Shaping a minibinder against a methionine sulfoxide reductase

Aromatic, aliphatic and charged side chains lie close together on this site, mostly on loops, so a binder must cover greasy surface without stranding polar groups. The target is peptide-methionine (R)-S-oxide reductase from the Parcubacteria group. Nothing here is measured: every structure and every effect is a computed prediction.

Target sequence: MNIRAWNPPHASSRRGTFHYGMKKDEELSSELRRVAREGGTEVPFTGAHLNNHKKGIYKCAICGIELFSSDTKFDSGTGWPSFTEPANLEHVELKEDRTLGQVRTEVTCKSCGAHLGHVFDDLPRFVGKAGGPKEAGGKRYCINSVCLEFEKG

The starting binder, a 90-residue helical protein: EEEEARRALMDALMYQFSYLYFLYRKFEKRAKKGTANEDDVKEVEKSFEKSLSDFTKNPPPGLTAEQVKKIEKSFKKMLKKFKKAYKEAQ

This is the structural model for those sequences.
């Protein structure tokens, strides 16, 4: 990867969000903690959910809130799970990131503050899926697989 | 310090893949409309080839050999899909 044309965003604290019923930090695997709490990114093409095509719901691996549905999952070829929209917009929080000469938007779990990934505005507008609007603005949610638990449905 | 450097490199990798995906989709739309030209194709190909070359020459620390190979194959596969889409839009 060539990174000479951009700087990563400055790390911002994601501490200060704690909800009853969520896993404690000591219960998190080292990789989940590194990504979700410390803002890391999993290695592409290694995530457990990348090639998962089963029907169901993807929940936050820390607090269990529903984040994404299999109905909006698609293969982007980028090495991370991709979704056209969250299962519930009120369960995610979006933060604008203007580094690197392009606008990126960080996606976090609104319930527990877990870093989930980024959303990109590069999906064709005509991509319609069950449960998603046909003209949904062309967004691609690029999510770290380690931050998700899949529940068959 | 090493962990912060790894984080920055992984974010850069996610950004680079997303950028290449964006270029591919943008160009595919233009090819379907007949507004793509050869200079656009060459620029996209150079971006893919440069990203692959930079990655293989100096892969981010902390990746296993298998992870490096998988990533290289993914760059090549994405570039191949791009060239096919352009060729079919001719």
């Amino acid at each position: 990867m060539n990174i000479r044309a951009w700087n990563p965003p400055h790390a911002s604290s994601r501490r200060g969000t704690f909800h009853y019923g969520m896993k404690k930090d000591e219960e998190l695997s080292s990789e989940l903690r590194r990504v979700a709490r410390e803002g890391g990114t999993e290695v592409p093409f290694t995530g457990a959910h990348l090639n998962n095509h089963k029907k169901g719901i993807y929940k936050c691996a820390i607090c269990g809130i529903e984040l994404f549905s299999s109905d909006t999952k698609f293969d982007s070829g980028t090495g991370w799970p991709s979704f056209t929209e969250p299962a519930n917009l009120e369960h995610v929080e979006l933060k604008e990131d203007r580094t690197l000469g392009q606008v990126r938007t960080e996606v976090t779990c609104k319930s527990c503050g877990a870093h989930l990934g980024h959303v990109f505005d590069d999906l064709p507008r005509f991509v319609g899926k069950a449960g998603g609007p046909k003209e949904a603005g062309g967004k691609r949610y690029c999510i770290n697989s380690v931050c998700l638990e899949f529940e068959k449905g | 310090e090493e962990e912060e450097a790894r984080r920055a490199l992984m974010d850069a990798l996610m950004y680079q893949f997303s950028y290449l995906y964006f270029l591919y989709r943008k160009f595919e739309k233009r090819a379907k409309k007949g507004t793509a030209n050869e200079d656009d194709v060459k620029e996209v190909e150079k971006s893919f080839e440069k990203s692959l070359s930079d990655f293989t020459k100096n892969p981010p620390p902390g990746l296993t050999a298998e992870q490096v190979k998988k990533i290289e194959k993914s760059f090549k596969k994405m570039l191949k899909k791009f060239k096919k889409a352009y060729k079919e839009a001719q």

1. Relative to the starting design, Met10 to Phe with Leu13 to Glu, both in the binder's first helix, is predicted to weaken the interaction. Neither version docks reliably, so contacts cannot explain the difference. Both substitutions are dropped.

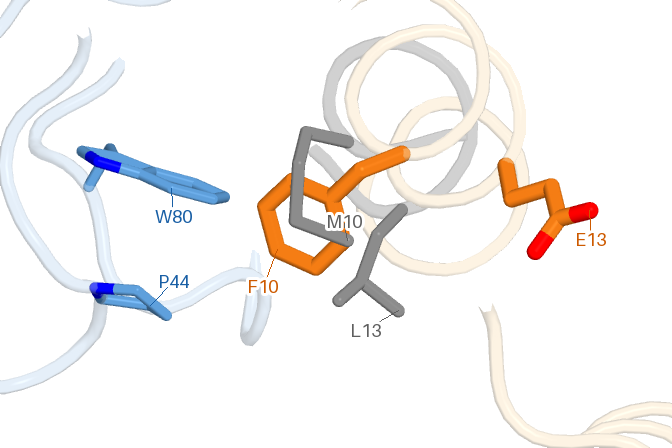
Met10 to Phe and Leu13 to Glu near target Pro44 and Trp80, with the old binder overlaid on the new pose (old side chains gray, new orange, target residues blue). Throughout, dashed lines are the polar contacts of just the one model drawn; the description keeps to bonds found in a majority of the models.

2. Ser74 to Ile, in the third helix, gives a weaker predicted binder than the start. The binder's position remains uncertain, leaving no structural explanation, and Ser74 stays.

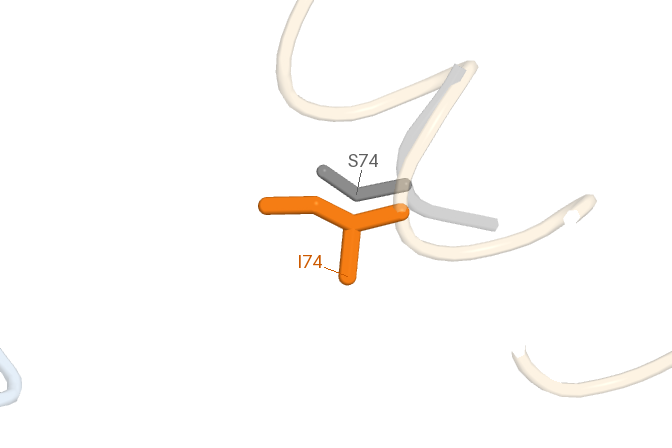
Ser74 to Ile, with the old binder overlaid on the new pose and no target residue near enough to draw.

3. The first-helix pair Tyr15 to Ile and Ser18 to Asn greatly enhances predicted affinity. A defined complex emerges: Ile15 rests against target Leu100, Gln102 and Arg104, while Asn18 meets Phe120 and hydrogen-bonds to Arg140. A branched hydrocarbon and a short amide plausibly suit these neighbors, though their contributions cannot be separated. Both are carried forward.

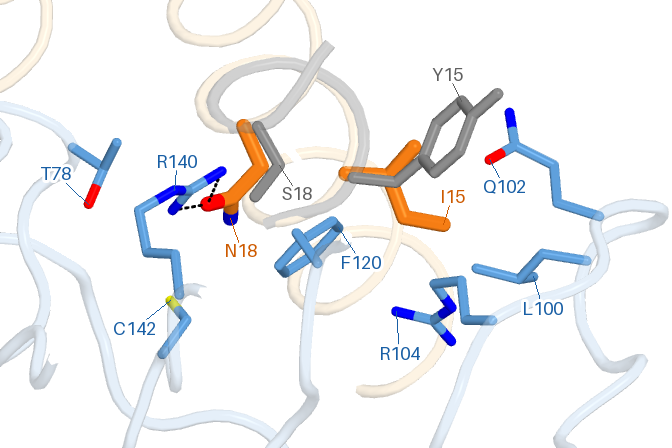
Tyr15 to Ile and Ser18 to Asn among target Leu100, Gln102, Arg104, Phe120 and Arg140.

4. Relative to the best design so far, Met14 to Lys with Asn18 to His makes the modelled interaction much weaker. Met14 had nestled among target Thr41, Trp80, His118, Phe120 and Cys142, and now the binder has no dependable placement. Burying a positive charge there could be costly, as could losing the Asn18 hydrogen bond. Neither is kept.

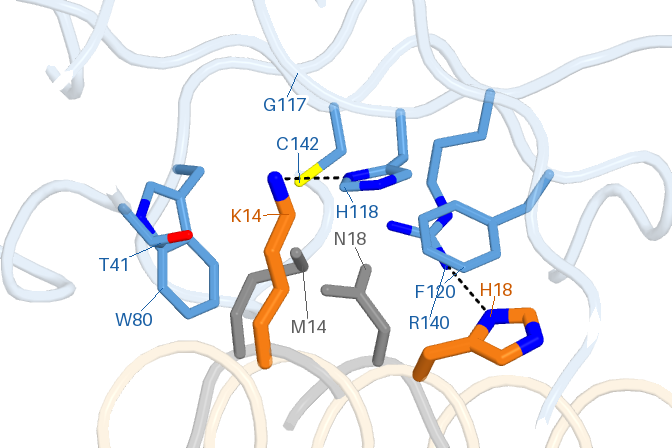
Met14 to Lys and Asn18 to His near target Trp80, His118, Phe120 and Arg140.

5. Phe17 to Ile, in the first helix, yields a stronger predicted binder and is kept. Like the ring it replaces, isoleucine contacts target Thr78 and Trp80, but it trades Phe45 for Pro44. Binder Ser74 also gains a hydrogen bond to the target's Gly77 backbone. The smaller side chain may let the helix settle more comfortably.

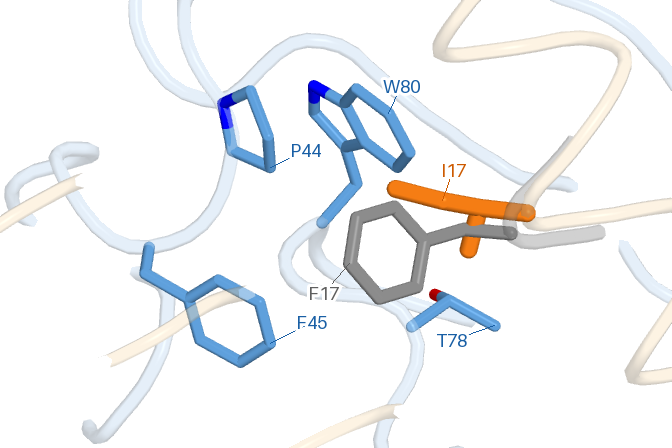
Phe17 to Ile beside target Pro44, Phe45, Thr78 and Trp80.

6. The Met14 to His substitution enhances predicted affinity and is adopted. Histidine preserves the contacts with target Thr41, Trp80, His118 and Phe120 and adds a hydrogen bond to Arg104, while binder Asp11 gains one to Thr41. A flat ring with polar nitrogens seems suited to an aromatic pocket bordered by arginine.

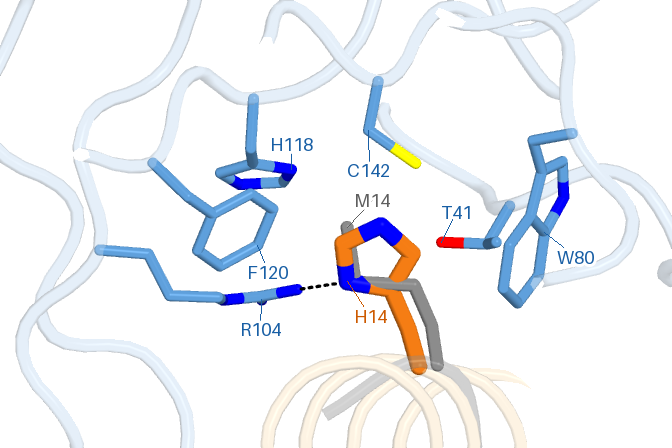
Met14 to His among target Thr41, Trp80, Arg104, His118 and Phe120.

7. Relative to the best design so far, Tyr21 to Asp, further along the first helix, is expected to weaken binding sharply. Tyrosine lay across target Ser76, Thr78, Asp122 and Arg140. Aspartate stays against Thr78 and forms salt bridges with Arg125 and Arg140, but approaches the like-charged Asp122. Binder Arg25 pairs with Asp122 yet nears Arg140, and the Asp11 hydrogen bond disappears. The new ion pairs apparently cannot offset the repulsion and lost ring surface, so Tyr21 stays.

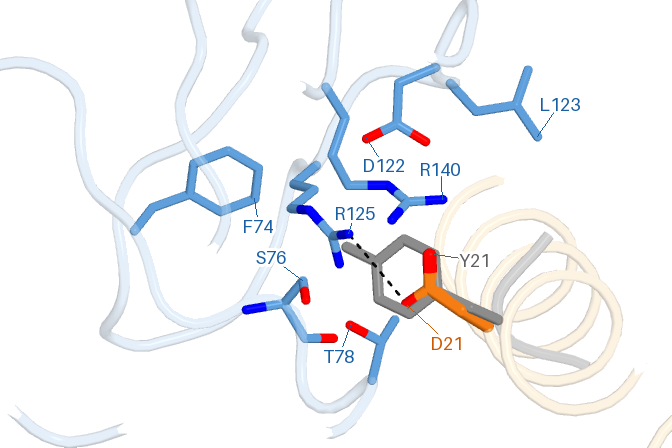
Tyr21 to Asp near target Ser76, Thr78, Asp122, Arg125 and Arg140.

8. His14 to Glu with Ile71 to Val produces a weaker predicted binder. Glu14 makes a salt bridge with target Arg104 and hydrogen bonds to Thr41 and His118, but loses the contact with Phe120. In the third helix, Val71 only grazes Pro44 and Phe45, whereas isoleucine sat firmly against Pro44. Looser packing at either position could be responsible, and both are discarded.

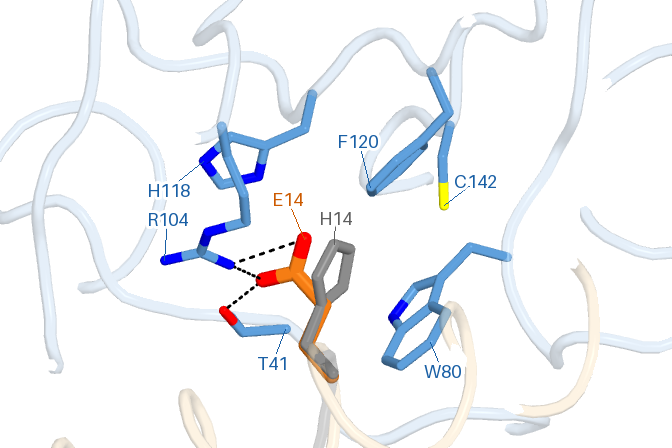
His14 to Glu among target Thr41, Trp80, Arg104, His118 and Phe120.

9. Combining Met10 to Leu with Glu28 to Ile, both in the first helix, enhances predicted affinity. Leucine leans on target Val43 as methionine did, and position 28 has no consistent target contact in either form. Binder Asp11 loses its hydrogen bond to Thr41, and binder Gln67 leaves Val43. The contacts do not explain the gain, but both substitutions go forward.

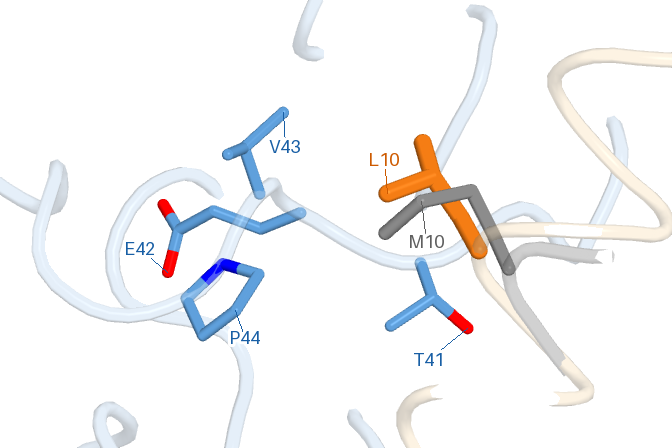
Met10 to Leu beside target Thr41, Val43 and Pro44.

10. Relative to the best design so far, Leu10 to Gln makes the computed interaction much weaker. Glutamine gives up target Val43 and hydrogen-bonds to Arg34. Binder Ile71 and Ser74 pick up contacts too, yet these gains seem not to replace the hydrophobic cover over Val43. Leu10 remains.

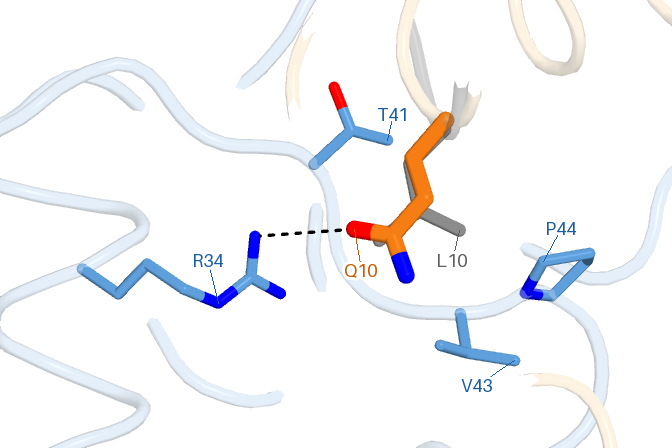
Leu10 to Gln near target Arg34 and Val43.

11. Arg6 to Tyr, early in the first helix, with His14 to Leu gives a far weaker predicted binder. The pair removes a like-charge approach to target Arg34, but also the histidine's hydrogen bond to Arg104, and docking becomes unreliable. Branched leucine may fit the pocket less well than histidine or flexible methionine, though tyrosine could equally be at fault. Both are dropped.

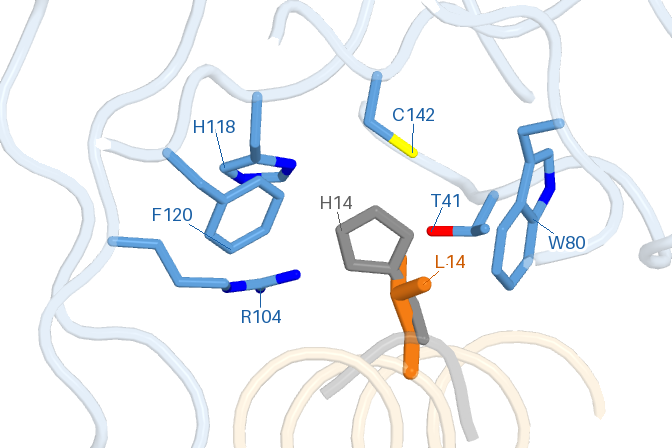
His14 to Leu, overlaid on the earlier pose, near target Trp80, Arg104, His118 and Phe120.

12. Pairing Arg6 to Tyr with Asn18 to Arg greatly reduces predicted affinity. No trustworthy complex remains. Arginine would put a long, positive side chain where asparagine bonded to target Arg140, a plausible conflict. However, Tyr6 is shared with the previous step and could account for both losses. Neither substitution is retained.

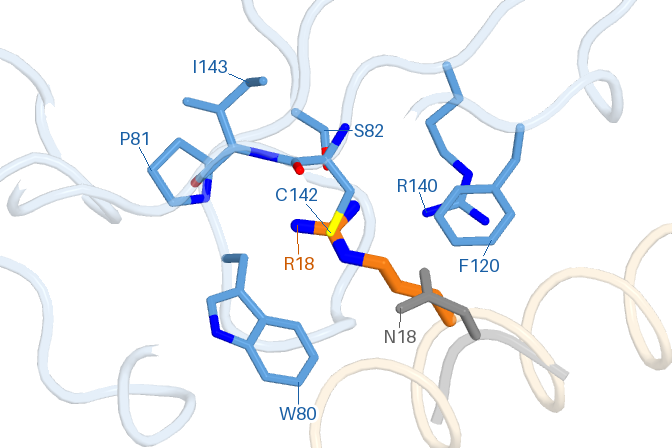
Asn18 to Arg, overlaid on the earlier pose, near target Phe120 and Arg140.

13. Relative to the best design so far, Ala8 to Leu leaves the predicted interaction about as strong. Either side chain merely brushes target Leu100, suggesting that this first-helix position lies too near the rim for extra bulk to help. Ala8 stays.

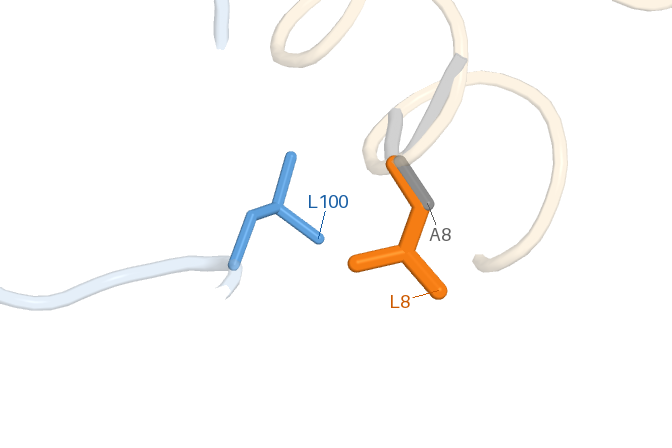
Ala8 to Leu near target Leu100.

14. Leu13 to Arg with Arg25 to Pro makes a much weaker binder in the model. Leu13 had rested on target Pro44 and Arg25 on Pro124, and the variant cannot be placed with confidence. A charge may suit the first contact poorly, and proline may distort the first helix at the second. Both are set aside.

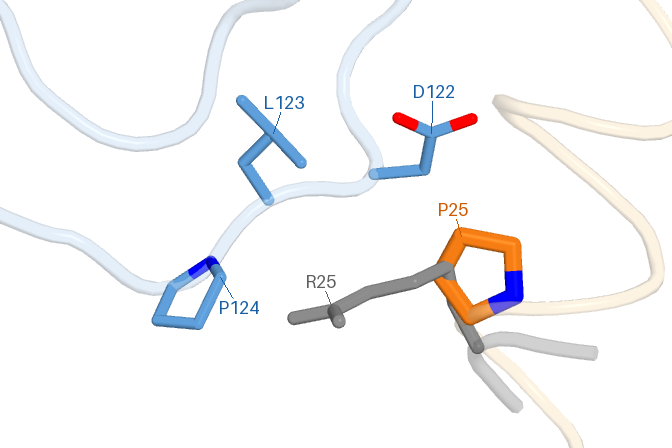
Arg25 to Pro, overlaid on the earlier pose, beside target Asp122, Leu123 and Pro124.

15. Glu3 to Asp, at the start of the first helix, with Asn18 to Val greatly reduces predicted affinity. The binding arrangement again becomes uncertain. Aspartate may be too short for the salt bridge Glu3 made with target Arg34, and valine's side chain cannot hydrogen-bond to Arg140. Neither is kept.

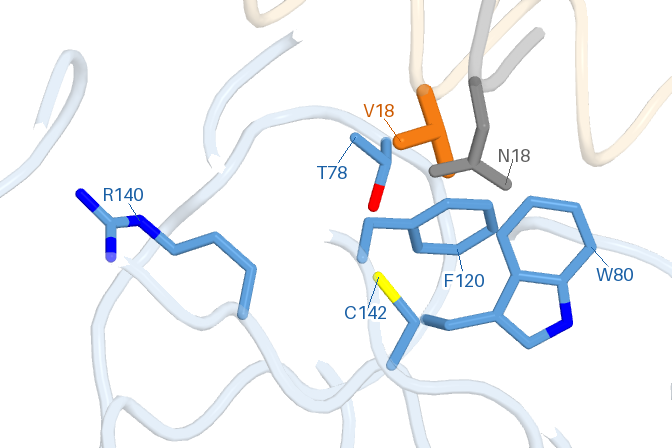
Asn18 to Val near target Trp80, Phe120 and Arg140.

The best design overall comes from step 9 and carries Leu10, His14, Ile15, Ile17, Asn18 and Ile28. It is predicted to bind far better than the start, through a confidently modelled interface.

Final sequence: EEEEARRALLDALHIQINYLYFLYRKFIKRAKKGTANEDDVKEVEKSFEKSLSDFTKNPPPGLTAEQVKKIEKSFKKMLKKFKKAYKEAQ

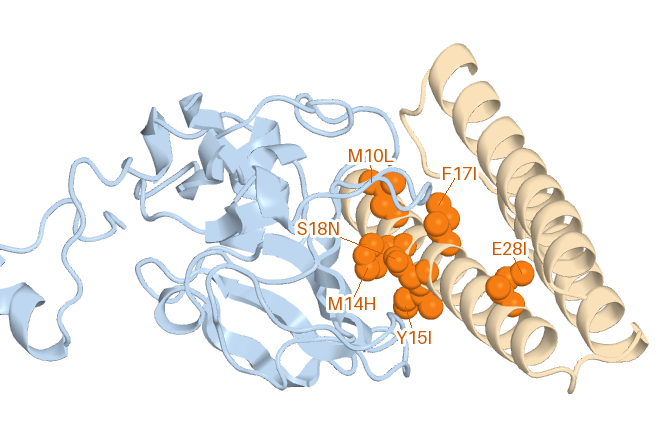
The final complex, with the target pale blue, the binder pale orange and side chains that differ from the start as orange spheres.

The predictions favor an interface carried by the binder's first helix. At its center, they favor histidine at 14, against the target's aromatic pocket and bonded to Arg104, and compact isoleucine at 17, against Trp80. Around these, binder Leu10 covers target Val43, Leu13 covers Pro44, Ile15 meets Leu100, and Tyr21 spreads its ring over Thr78 and its neighbors. Asparagine at 18 supplies a short polar partner for target Arg140, although this position never changes alone. Binder Glu3 and Asp11 pair with target Arg34 and Arg104, while the third helix adds support along target Pro44 to Thr46.

The clearest things to avoid are a polar amide at 10 and a short acid at 21, where new hydrogen bonds or salt bridges appear not to repay lost packing. Paired substitutions also caution, less conclusively, against charges at 13 or 14, replacing Asn18, tyrosine at 6 and proline within the first helix.